Q: The target is a TNase-like domain-containing protein from Alphaproteobacteria.

Target sequence: MSLFTYRARLSETSKTHPIYDADTVRLVADLGFGLLSELGPCRLYGIDAPEMRGADRPAGIAARDFLRALIAPGQWFTIRTFRDEKGKYGRYLCEIILADGTNVNELLVESGHAVTREY

Starting minibinder sequence: MDTYIVEILKNQLNKAEGKILNIGEKLEGYFFERIKDKAKHYVIKRKDMQTPTIVKDEDVKVIKQ

Backbone model:
């Protein structure tokens, strides 16, 4: 169950694309009152995408490109964050909900680009 | 997956943008297939929209890949 909900968009503070792979994205959250918070790399909760290296790389690139097609720079969406705020890798866990209600984490699984992560 | 140019066959409302993809528009679409029922879709981008429009295969025709 998520703990918090924020309006967010892709981070644009680096020259590298904020979507490196299909389960990690760099985000900025709107905290209200004109305050924006760079969250750094955020892990898409509950899913695993193919690795960007090794034998799985073609599938990883396809999943990454699909995610990049869903989310554009400047697009605002909703994120729901989860308890493991900065996990063992210093990343927040989140779900991304597009303005039309599409749950990006779920769509990645439904489209075959990711699988459900077991904990 | 693969990117295609598709022609819109039925008006598609993007509620988030308050805009419509009109019949006859030729737009870039990113193909995907839902694994549950094999339903084919395209993620459609248009320059004036930030939120993409997801459309069904039956509502478009592919013009080129």

All structures and binding outcomes here are computed predictions, not measurements.

The first candidate is I35→K. The binder's loop residue I35 rests against target E110, and their backbones share a hydrogen bond. Is binding preserved?

A: No, predicted binding is reduced, so the starting design remains the parent sequence. Lysine keeps the backbone bond but leans on target G112 instead. It forms no salt bridge with E110 that might repay the lost packing.

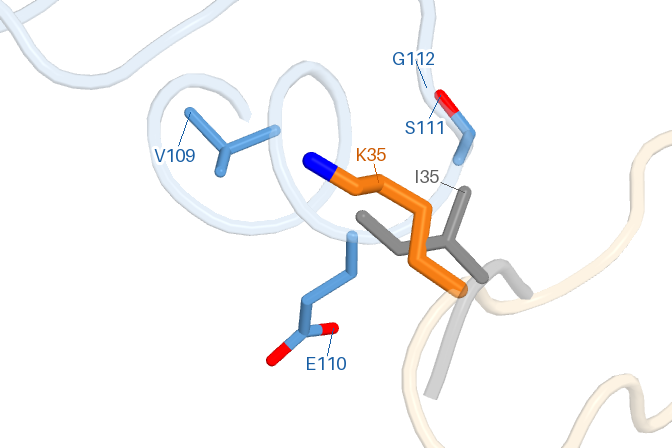
I35→K beside target E110 and G112, with the old side chain gray, the new one orange and target residues blue. Only one of the repeated predictions is pictured each time, with dashes for its possible hydrogen bonds; the text counts only contacts that most of the models share.

Q: Binder F32, on strand 4, sits against target F66, L107 and S111. After F32→Y together with I35→K, how well does the binder bind?

A: Probably less well than before, the predictions say. Tyrosine keeps the same partners, lysine again meets target G112, and binder R34 gains packing on target E110. The lysine alone could account for the decline.

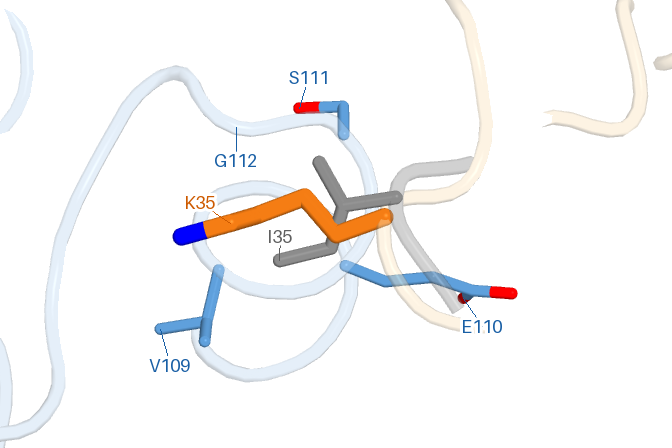
I35→K with target V109 through G112.

Q: Binder R34, also on strand 4, forms a salt bridge with target E110. Is R34→H better, worse or a tie?

A: A predicted tie, so it is not kept. Histidine lies against target E110 without the salt bridge, suggesting that this charge pair is dispensable.

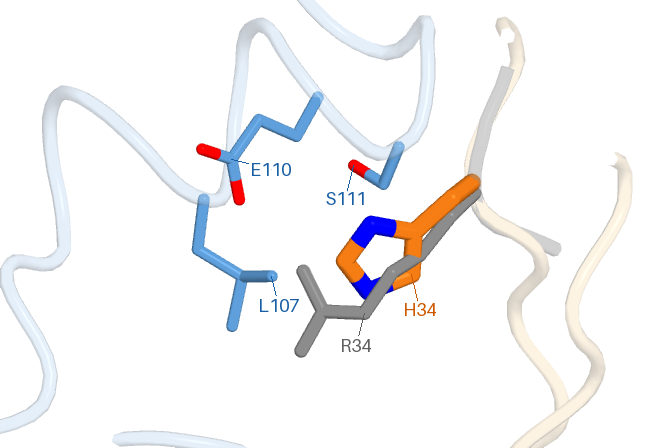
R34→H near target L107, E110 and S111.

Q: In the binder, V43 on strand 5 contacts target L70, loop residue K45 contacts target A69, and I54 on strand 6 grazes target L70, T102 and L107. Would ordering V43→P, K45→R and I54→S give me a better binder?

A: No, a far worse one is predicted, with no reliable placement on the target. Proline lacks a backbone NH and may disrupt the strand, though no single change can be blamed.

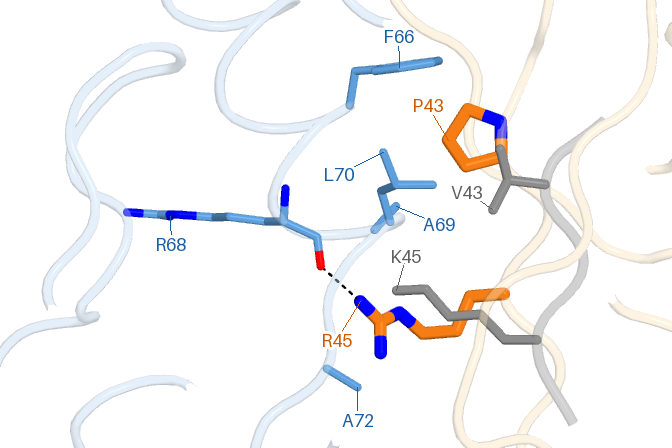
V43→P and K45→R near target F66, A69 and L70.

Q: The binder's loop residue T51 only brushes target Q75 and A99. What does T51→D do to binding?

A: It enhances predicted binding and joins the parent sequence. Aspartate lightly touches the same residues plus target W76. Such faint contacts do not explain the gain.

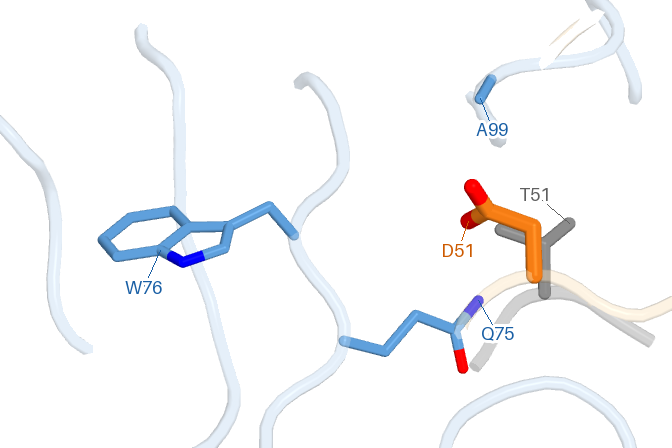
T51→D beside target Q75, W76 and A99.

Q: In this parent sequence, binder I35 keeps its backbone bond to target E110 and rests on G112. Would I35→L hurt binding?

A: No, no real effect is expected, and isoleucine stays. Leucine makes the same contacts, as suits a side chain of similar size and chemistry.

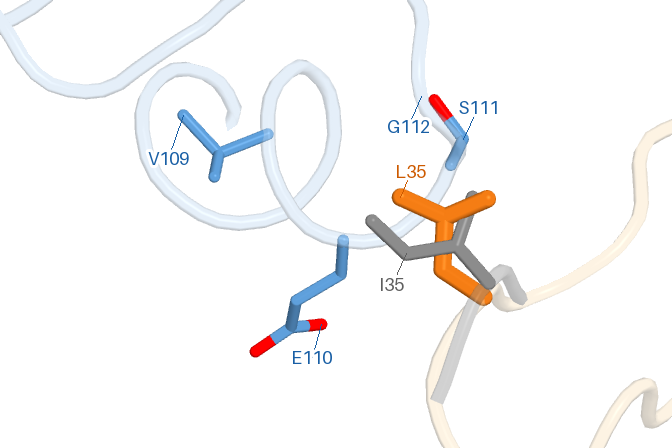
I35→L near target E110 and G112.

Q: The binder's loop residue Q50 skims target G74 and Q75. Is binding preserved with Q50→E plus I35→M?

A: No, it is predicted to fall. Methionine keeps the backbone bond and lies against target S111 and G112, while glutamate adds a faint contact with target W76. Neither offers a clear cause.

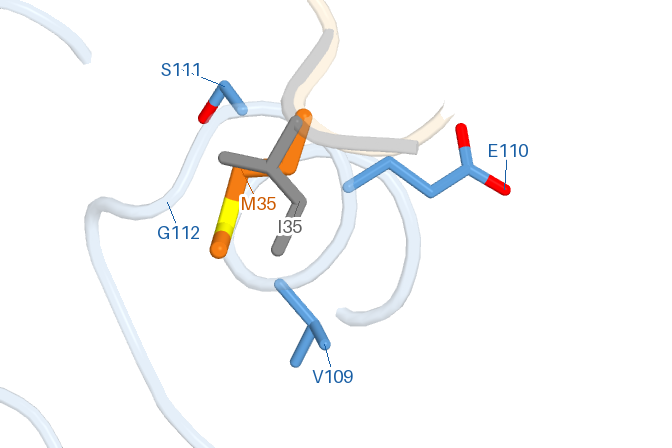
I35→M near target E110, S111 and G112.

Q: After F32→I, replacing the binder's ring against target F66, L107 and S111, how well does it bind?

A: Probably far less well, and the prediction settles on no dependable binding arrangement. Isoleucine is hydrophobic too, so this site seems to need the reach or flat face of an aromatic ring.

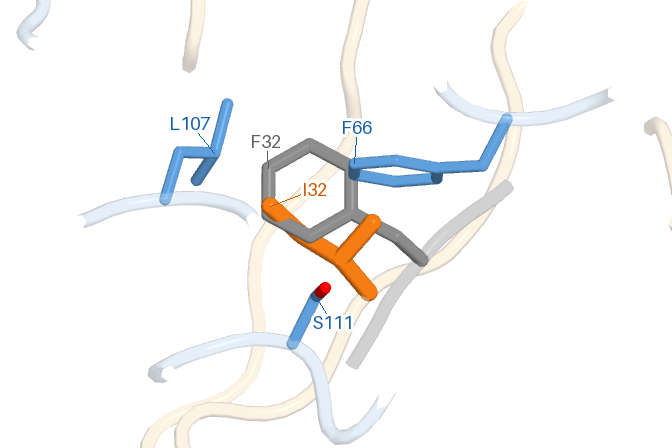
F32→I with target F66, L107 and S111.

Q: Binder I35 rests on target G112, and binder D51 grazes target Q75, W76 and A99. Is I35→V with D51→V better, worse or a tie?

A: Worse, by prediction. V35 keeps only the backbone bond, and V51 meets target D100. Despite some new packing elsewhere, binder K45 loses hydrogen bonds to the backbone of target R68 and A69, which may outweigh the gains.

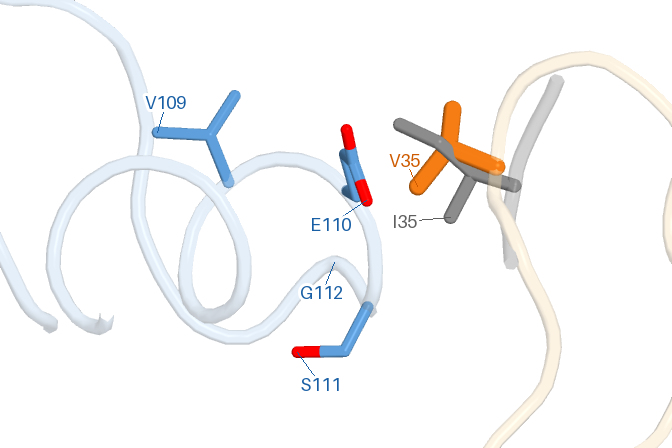
I35→V beside target V109 through G112.

Q: Binder E33, on strand 4, just reaches target E110 and S111. Would ordering E33→K with the loop changes I35→T and D51→T give me a better binder?

A: No, a much worse one is expected. The modelled complex is too uncertain to read contacts from, so the cause stays unresolved.

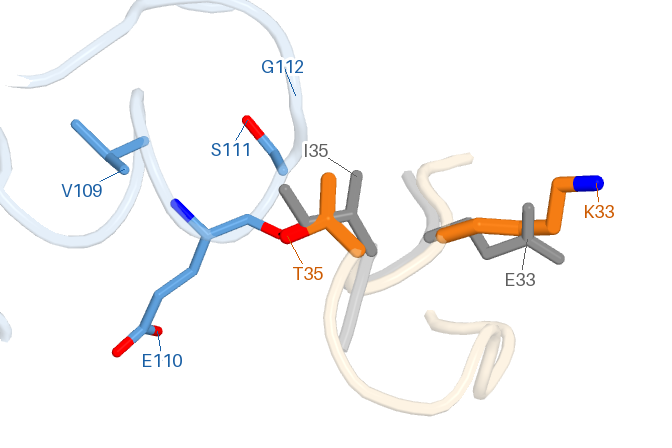
I35→T and E33→K near target E110, S111 and G112.

Q: What do R34→H and I35→N do together, given the binder's salt bridge to target E110 and its packing on G112 at these positions?

A: They impair predicted binding. Histidine makes only glancing contacts, and asparagine retains just the backbone bond. Since R34→H was neutral earlier, the asparagine or the combined loss of contacts is the likelier cause.

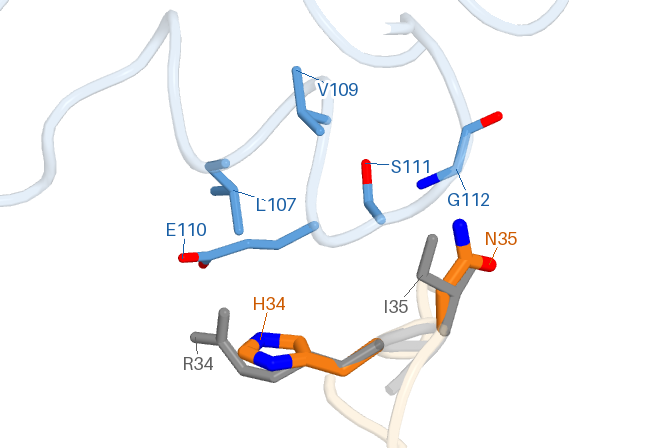
I35→N and R34→H near target L107, E110 and G112.

Q: Would R34→L, V43→A and D51→S hurt? The old residues respectively pair with target E110, press on L70 and brush the area around Q75.

A: Yes, they are predicted to hurt badly. Leucine touches target E110 without a salt bridge, alanine hardly reaches L70, and serine only skims Q75. Thinning several contacts at once may be too costly.

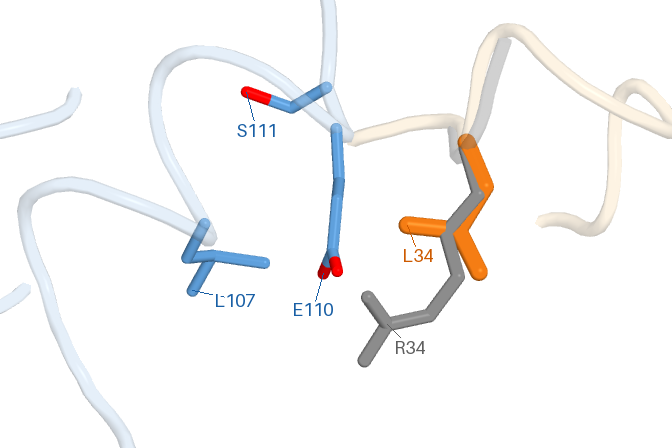
R34→L beside target L107, E110 and S111.

Q: Binder Y30, on strand 4, lies against target D65, F66 and A69. Binder K45 bonds to the backbone of target R68 and A69, while the binder's loop residue E17 has no lasting contact. Is binding preserved with E17→D, Y30→V and K45→R?

A: Preserved and improved in the prediction, so all three enter the parent sequence. Arginine hydrogen-bonds to target Q75 and the backbone of A69 and L70, and rests on A72. Valine keeps only target A69, binder V43 gains target F66, and binder D17 still has no steady partner. Arginine's longer reach and additional hydrogen-bond donors plausibly help, but its share is not isolated.

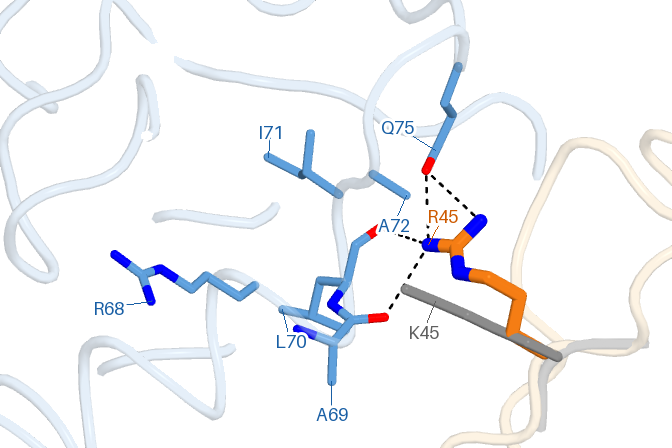
K45→R with target A69, L70, A72 and Q75.

Q: Binder I35 now has only its backbone bond to target E110, and binder T53 on strand 6 has no consistent contact. After I35→K and T53→V, how well does it bind?

A: Probably better than before, according to the prediction, and both are carried forward. Lysine adds packing on target E110 and G112. Binder K15 meets target D100, binder V30 reaches target F66, and binder K36 gains a backbone hydrogen bond to target E110. V53 makes no steady contact but may stabilize its strand. Since I35→K alone was unfavorable at the start, the gain may come from valine or from lysine's altered surroundings.

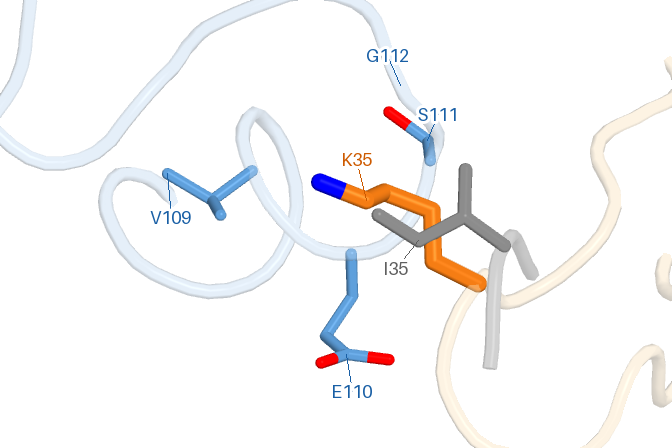
I35→K beside target E110, S111 and G112.

Q: The binder's N-terminal M1 touches target D65, while its F32 and E33 sit as before. Is M1→L with F32→Y and E33→R better, worse or a tie?

A: A computed tie, leaving the parent sequence unchanged. Leucine adds target F66, arginine stays peripheral, and binder R34 gains packing on target E110. Tyrosine keeps phenylalanine's partners, suggesting either ring fits.

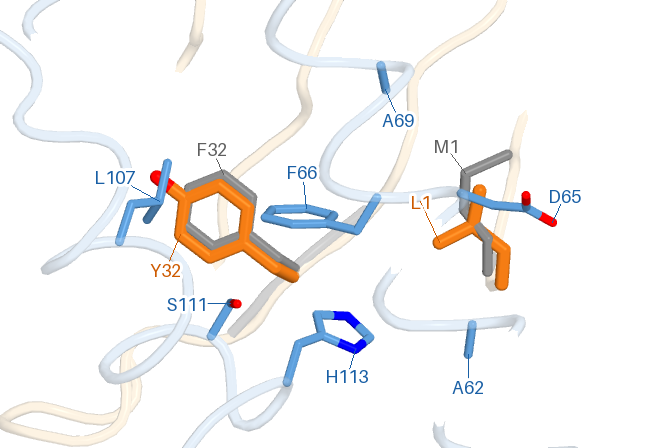
F32→Y and M1→L near target D65, F66, L107 and S111.

Q: Would ordering F32→N, at the position facing target F66, L107 and S111, give me a better binder?

A: No, the prediction is far worse. Asparagine touches target F66 and hydrogen-bonds to S111 but loses L107. Binder V30, K35 and K36 also lose contacts, although binder R34 regains its salt bridge. A small polar group apparently cannot replace the ring's hydrophobic packing.

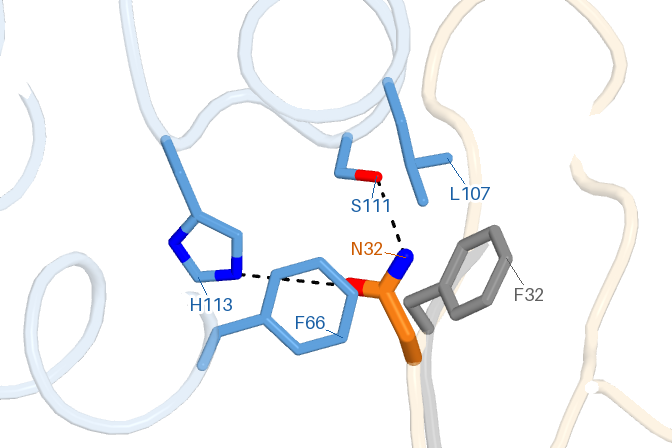
F32→N with target F66, L107 and S111.

Q: Binder K35 lies against target E110 and G112, binder R45 bonds to target A69 and Q75, and binder D51 now rests on Q75 too. What do K35→I, R45→K and D51→T do?

A: They sharply impair modelled binding. Isoleucine keeps only its backbone bond, lysine loses arginine's hydrogen bonds, and threonine shifts to target A99. Binder K15 and K36 lose contacts as well. These reversions suggest that the three positions matter as a group, without ranking them.

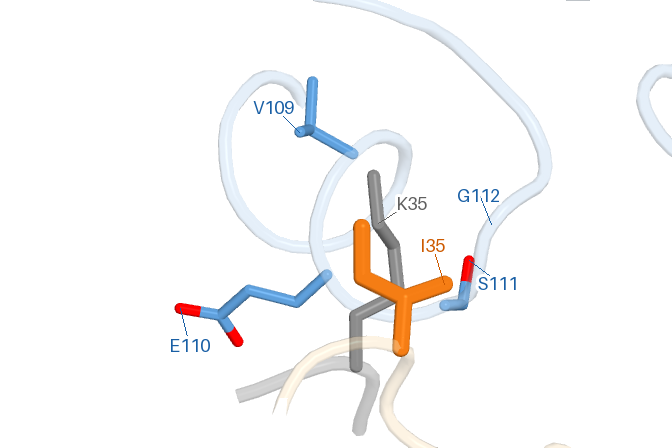
K35→I near target E110 and G112.

Q: The binder's loop residue N22 has no stable target contact. Would N22→K hurt, combined with D51→T beside target Q75?

A: Yes, it is predicted to hurt. Threonine again trades target Q75 for A99, binder A16 also meets A99, and binder K15 loses target D100. Together with the earlier single change at position 51, this points to a preference for aspartate.

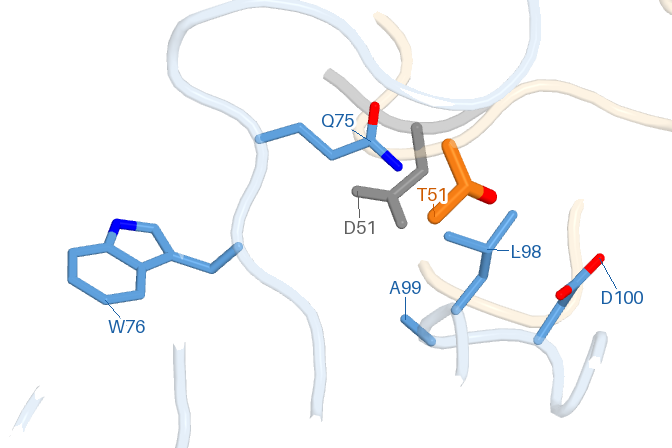
D51→T beside target Q75, A99 and D100.

Q: The binder's loop residue A16 grazes target A99. Binder R34 now only skims target L107 and E110, and binder I54 brushes target L70, D100, T102 and L107. Is binding preserved with A16→V, R34→I and I54→Q?

A: No, predicted binding is greatly reduced, and no trustworthy complex emerges. Both candidates with a polar residue at binder position 54 fare badly, hinting that isoleucine supports the fold or interface, but each carries other changes.

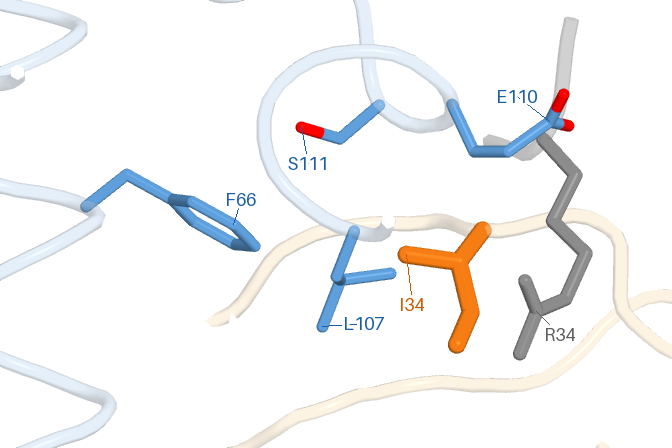
R34→I, laid onto the parent sequence's pose, near target F66, L107 and E110.

Q: Which design comes out best overall?

A: The one carrying E17→D, Y30→V, I35→K, K45→R, T51→D and T53→V. It is predicted to bind far better than the start, with a confidently modelled interface.

Final sequence: MDTYIVEILKNQLNKADGKILNIGEKLEGVFFERKKDKAKHYVIRRKDMQDPVIVKDEDVKVIKQ

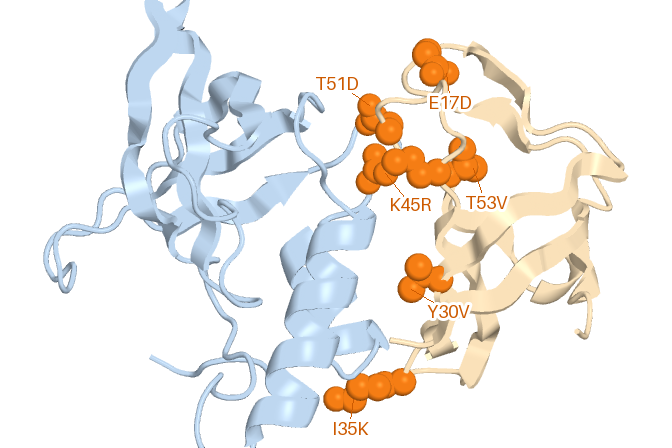
The final complex, with the target pale blue, the binder pale orange and side chains that differ from the start as orange spheres.

Q: What does this target want from a binder?

A: The predictions favor an aromatic ring at binder position 32 against target F66, L107 and S111. Beside it, the binder's compact, nonpolar V30, V43 and P52 cover target F66, A69 and L70.

Around that patch, they favor aspartate at binder position 51 near target Q75. Arginine at 45, bonding to target Q75 and the A69 backbone, also features, though its support comes from combined changes. Binder position 35 holds target E110 through its backbone, and lysine there is favored only in the later sequence, alongside V53. The salt bridge from binder R34 appears optional.

The predictions argue against isoleucine or asparagine at binder position 32 and against giving up D51. Less certainly, they discourage proline or alanine at 43 and polar side chains at 54.